# A minibinder against the sheet and helix of a GYD domain

The binder covers a largely hydrophobic face of a GYD domain-containing protein from Alphaproteobacteria, where several β-strands meet a short helix and polar residues line the rim. All structures and outcomes here are computed rather than measured, with each effect on binding inferred from how a modelled complex scores.

Target sequence: MASTYCVTFRVADQTVNGKTYNERRQSIIDAVRKEDLGYWEETTSFFLAESNLDTTTFGKTASAGLSAKHDMLAAFDPSDMSLAYFGAIDHPDVLASFFKTAKKLP

Starting binder, 65 residues: NNSSSISSETLEEFKALAEELLEKMENGEITFEEGIKQIEERFPGDDAMILMMAFAAYAQARFNQ

Structure prediction before any mutation:
Amino acid sequence: MASTYCVTFRVADQTVNGKTYNERRQSIIDAVRKEDLGYWEETTSFFLAESNLDTTTFGKTASAGLSAKHDMLAAFDPSDMSLAYFGAIDHPDVLASFFKTAKKLP
Amino acid sequence: NNSSSISSETLEEFKALAEELLEKMENGEITFEEGIKQIEERFPGDDAMILMMAFAAYAQARFNQ
């Protein structure tokens, strides 16, 4: 059964290892749309996406093109209140406190 | 030491704003998208990311009990 994930991200406005801001941002969109399921862009940095992947795998897939040092991403499955997050988030303990489970992605 | 946490003042402000926005959503005055945009605009960059996700968690809890 597919989950509908809430996704937020912040991609640094700079080129990192030869990949521009737009390339890294587009890598998120390309990754989450690969399953060809529902996708709804709520703001420029918050979207909903359907996926058959579990929360950890979905988050790893969505963040695969990002820089752990410069970029951040979080994915939330409302059905079980599970969170996966990526990157240099300043307050991971505050973020995790709102969810039943939270997994930091490599 | 106070360097690693969102301030209690910021969290207090967030919770008050979130409650106001959730009430407006419940009453049909705004959409979820409009609520998320207000959180994004009110708080600085990295805090906004965290607080938008916290708002989504609050919305889930309020509307899917």

The binder's third helix lies across this face. Its second helix sits beside target E42 and F46, and its N-terminal loop reaches target H91. Every mutation is in the binder, and each mutant is built on and compared with the running best, initially the starting design.

## The third helix and the N-terminal loop

D47S/A54Y alters two third-helix residues: D47 grazes target H91, and A54 rests against target F98. The mutant is far inferior by the score and is dropped. It yields no reliable binding pose. Tyrosine may be too bulky for the alanine's place, although the two mutations cannot be separated.

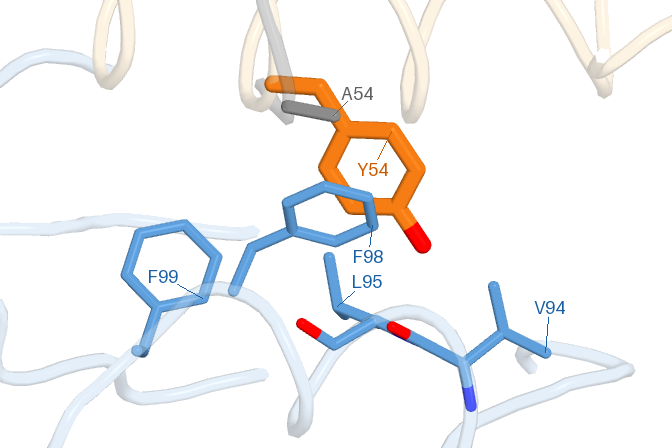
A54Y beside target V94, L95, F98 and F99, with the old side chain gray, the new one orange and target residues blue. Dashes in these pictures mark polar contacts in a single prediction; the description keeps to bonds found in a majority of the models.

I6M replaces a loop isoleucine that lies against target H91. The result is a better predicted binder, which becomes the running best. Methionine keeps that contact and also meets target V94, probably because its longer, flexible chain can reach the helix surface.

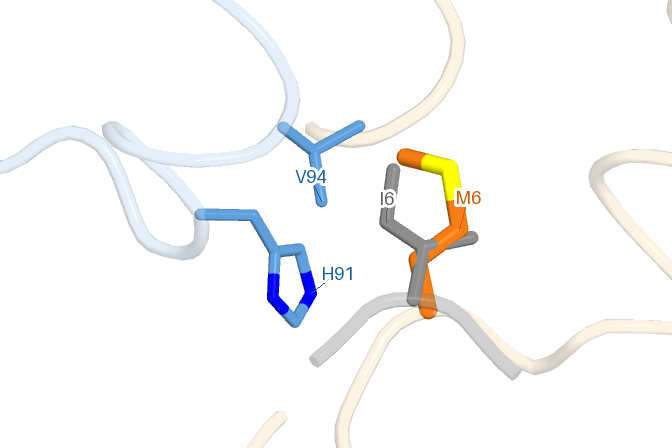
I6M with target H91 and V94.

M53F changes the middle of the third helix, where methionine touches target C6, T8, F46, A74, A75 and F76. The predicted loss is large, and M53 stays. The complex can no longer be modelled with confidence, suggesting that a rigid ring does not fit the space that methionine follows.

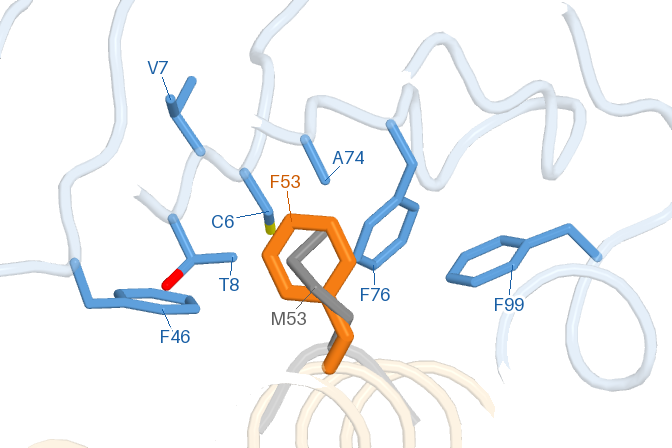
M53F among target C6, V7, T8, F46, A74, F76 and F99.

F14L/A57V pairs a first-helix residue touching target F98 with a third-helix alanine set against target F76 and F99. This mutant is a much poorer predicted binder and is discarded. No dependable pose emerges. Branched valine could crowd the target's rings, but this pair alone cannot assign the blame.

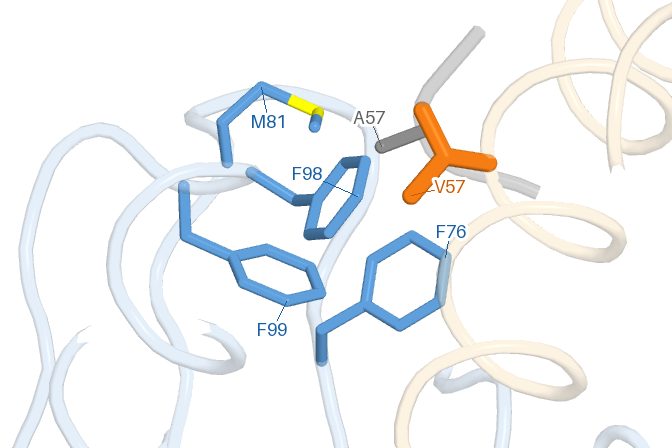
A57V near target F76, M81, F98 and F99.

## The strands and their neighbouring loops

M52V shortens a third-helix side chain that leans on target F46. The score is essentially unchanged, so the running best stands. Valine still touches F46, and a smaller hydrophobic group seems sufficient. Elsewhere, binder I36 and E40 gain contact with target T43, while binder M53 loses target C6 and binder A57 loses target F76.

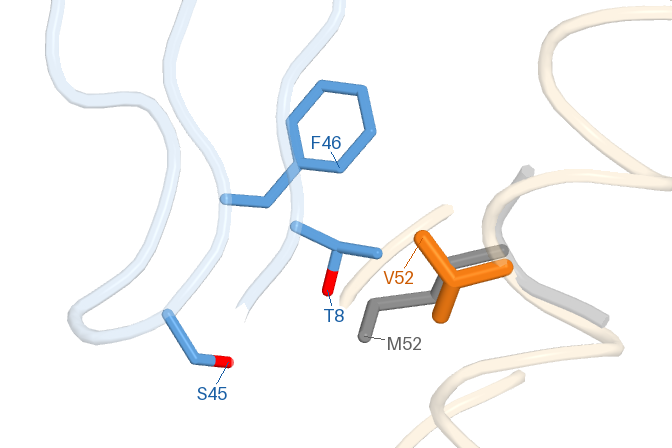
M52V with target T8, S45 and F46.

I50Y substitutes a third-helix isoleucine nestled against target I89, H91 and L95. The modelled interface deteriorates sharply, and isoleucine is retained. With no trustworthy pose to inspect, one can only infer that the aromatic side chain is too large for this recess.

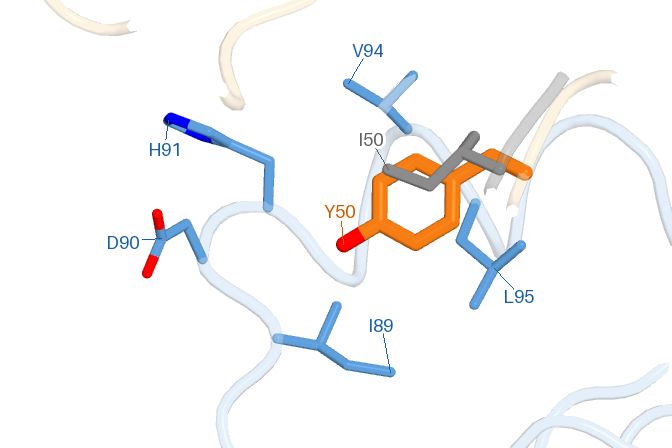
I50Y beside target I89, D90, H91, V94 and L95.

M49N acts one residue earlier, where methionine contacts target T8, M72 and L73. It brings a predicted gain and is carried forward. Asparagine still touches T8 and M72, and it hydrogen-bonds to target T8, R10 and the backbone of F9. Backbone bonds also form from binder G45 to target R10 and from binder S5 to target H91. The amide probably satisfies polar groups on this strand that methionine can only cover.

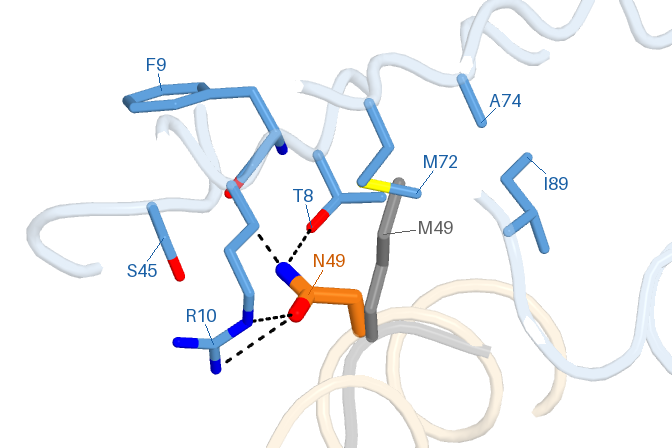
M49N among target T8, F9, R10, S45, M72, A74 and I89.

P44E/M52V combines a change at a loop proline, which has no lasting target contact, with shortening of the methionine on target F46. The pair is superior by the score and becomes the running best. E44 forms no persistent contact either, and V52 keeps F46. Binder D46 now bonds to the backbone of target D90, and the backbone of binder S4 to target H91. Meanwhile binder G45 and N49 lose their bonds to target R10, and binder F14 leaves target F98. Replacing proline may let the loop settle differently, but M52V was neutral only in an earlier background, so neither mutation can take sole credit.

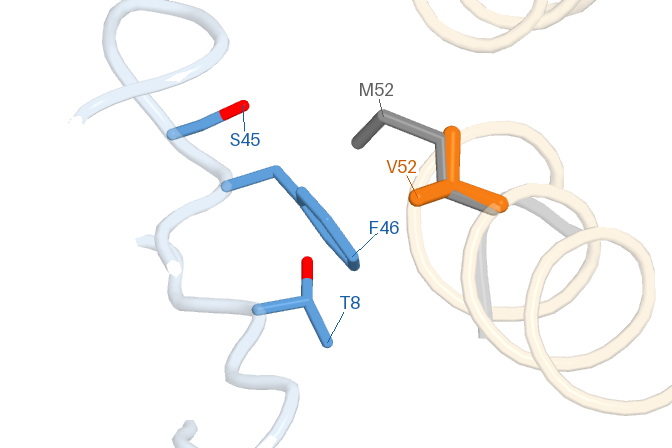
M52V in the P44E/M52V mutant, with target T8, S45 and F46.

M53L returns to the central methionine, which now reaches target L95 and F99 as well as C6, T8, F46, A74, A75 and F76. The mutant is a poorer predicted binder and is not kept. Leucine loses A75, L95 and F99, and small contact gains elsewhere evidently do not compensate. Together with M53F, this suggests a pocket suited to a long, unbranched chain.

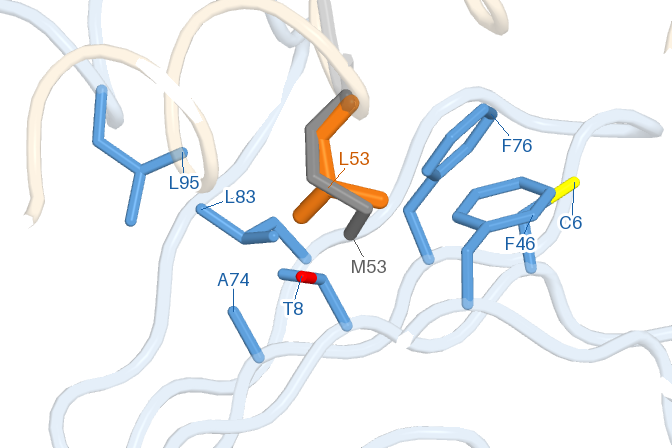
M53L among target C6, T8, F46, A74, F76, L83 and L95.

## The target helix and the rim

E33K/I50F reverses the charge of a second-helix glutamate lying against the like-charged target E42, and replaces the isoleucine on target H91 and L95. A large predicted loss follows, and both mutations are dropped. The pose is too uncertain to interpret. Lysine ought to complement E42, and the I50Y result makes the ring the likelier cause, though neither change is isolated.

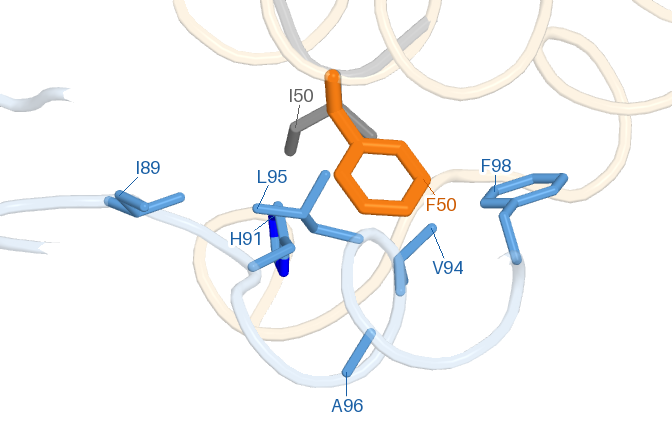
I50F, laid onto the earlier design's pose, with target I89, H91, V94, L95, A96 and F98.

A54S adds a hydroxyl to the alanine facing target F98. By the score it is far inferior, so alanine remains. Serine still touches F98, and the contacts do not explain the drop. Burying an unpaired hydroxyl and weakening the helix are both plausible costs. Alongside D47S/A54Y, this points to a position that prefers a small, nonpolar residue.

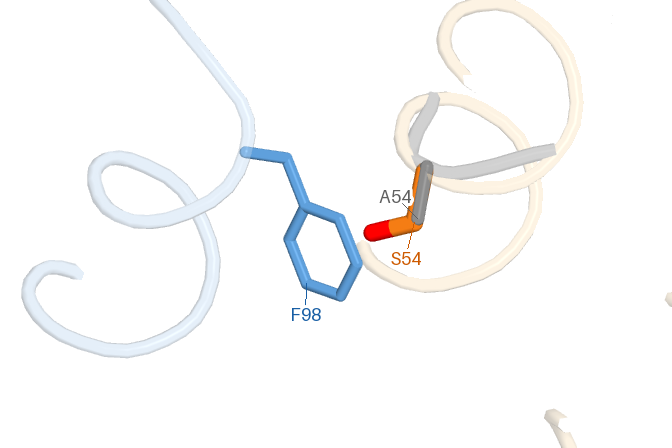
A54S against target F98.

S4E changes an N-terminal serine whose backbone hydrogen-bonds to target H91. Predicted binding is about the same, and the mutation is not adopted. Glutamate preserves the bond, as expected for an interaction that does not use the side chain.

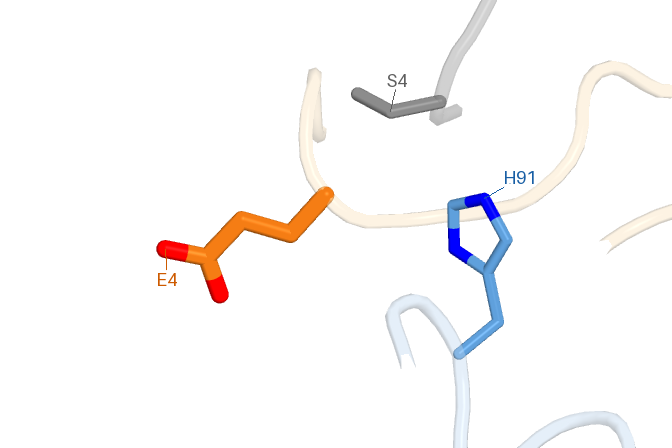
S4E with target H91, showing the old binder laid onto the new pose.

## The second helix and the ends of the interface

I36F enlarges a second-helix residue resting on target F46. The modelled interface deteriorates greatly, and the running best is unchanged. The new ring touches F46, but binder F32 no longer does, even as binder A56 and A57 gain contact with target C6 and F76, respectively. The added bulk probably disrupts the cluster around F46.

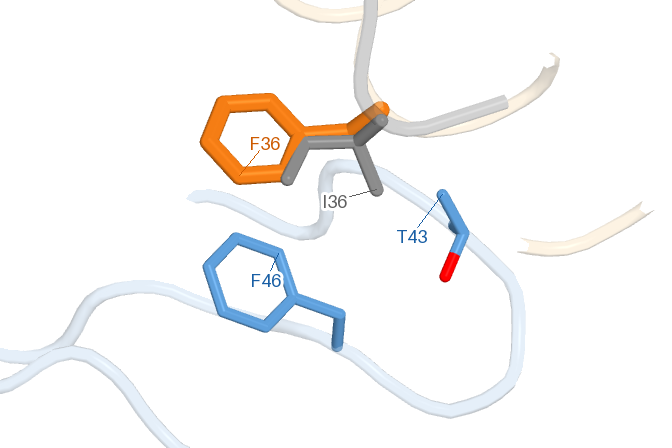
I36F with target T43 and F46.

F14L/E33Q alters the phenylalanine that now only brushes target F98 and the glutamate beside target E42. It produces no appreciable predicted gain or loss and is set aside. L14 has no sustained target contact, while Q33 removes the like-charge pairing and bonds to the E42 backbone. Binder N49 trades packing against target T8 for M72, and binder M53 loses target C6, perhaps offsetting any benefit. The tolerance of F14L here makes A57V the stronger suspect in F14L/A57V.

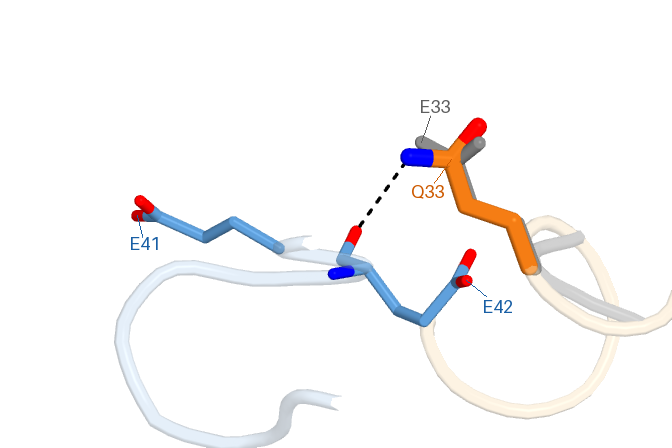
E33Q beside target E41 and E42.

M6I/Q60D changes both ends of the interface. Binder M6 touches target V94 and bonds through its backbone to H91, while binder Q60 lies against target P78 and bonds to its backbone. The mutant is a far poorer predicted binder and is rejected. I6 and D60 keep the packing, but both hydrogen bonds disappear, and binder N49 and M53 shift much as in F14L/E33Q. Aspartate is shorter than glutamine and cannot donate a bond to a backbone carbonyl. Since M6I also undoes an earlier gain, both mutations may contribute.

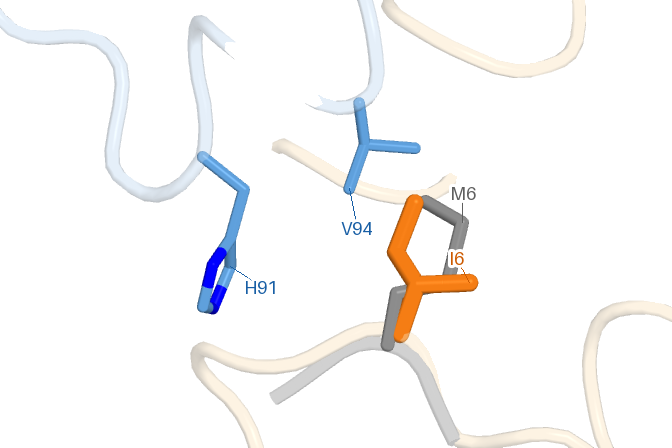
M6I with target H91 and V94.

N49A removes the amide that bonds to target T8 and the F9 backbone. The predicted loss is large, and asparagine stays. Alanine touches only target M72, and binder D46 loses its bond to target D90, although binder F14 regains target F98. As both methionine and alanine are inferior by the score, hydrogen bonding probably explains asparagine's advantage better than size does.

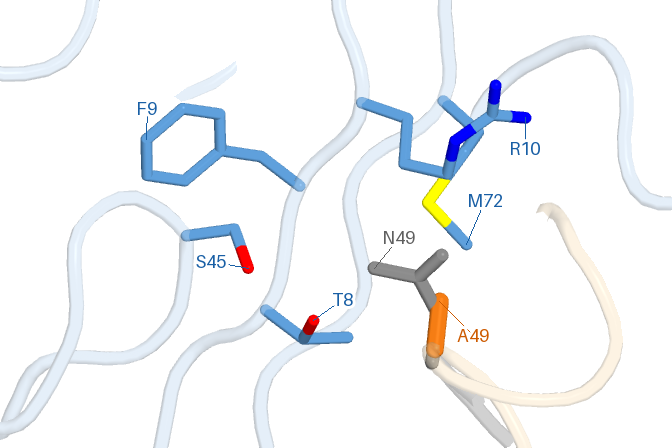
N49A near target T8, F9, R10, S45 and M72.

## The complete interface

The best design overall carries I6M/P44E/M49N/M52V. It is a far better predicted binder than the starting design, and its interface is modelled with confidence.

Final binder: NNSSSMSSETLEEFKALAEELLEKMENGEITFEEGIKQIEERFEGDDANILVMAFAAYAQARFNQ

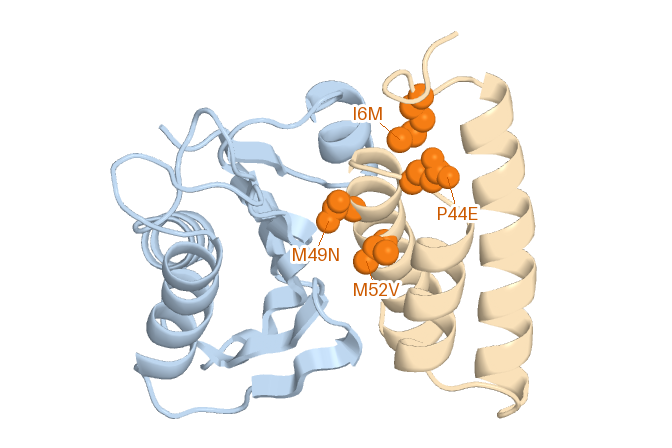
The final complex, with the target pale blue, the binder pale orange and side chains that differ from the start shown as orange spheres.

The predictions favor a closely fitted third helix with a polar anchor. Flexible methionine at binder position 53 fills the hydrophobic centre, and asparagine at 49 bonds to the target strand at T8 and F9. Isoleucine suits position 50, against target H91 and L95, and alanine suits 54 and probably 57, against target F98 and F99. Binder F32, I36 and V52 gather around target F46.

At the rim, the models favor methionine at binder position 6 and possibly glutamine at 60. They also retain a salt bridge from binder D46 to target R10, a position never mutated. Glutamate at binder position 44 is supported only in combination with V52, while positions 4, 14 and 33 appear to allow some variation. The predictions argue against aromatic rings at binder positions 36, 50 and 53, leucine at 53, a hydroxyl at 54, loss of the amide at 49 and, less certainly, extra bulk at 54 or 57.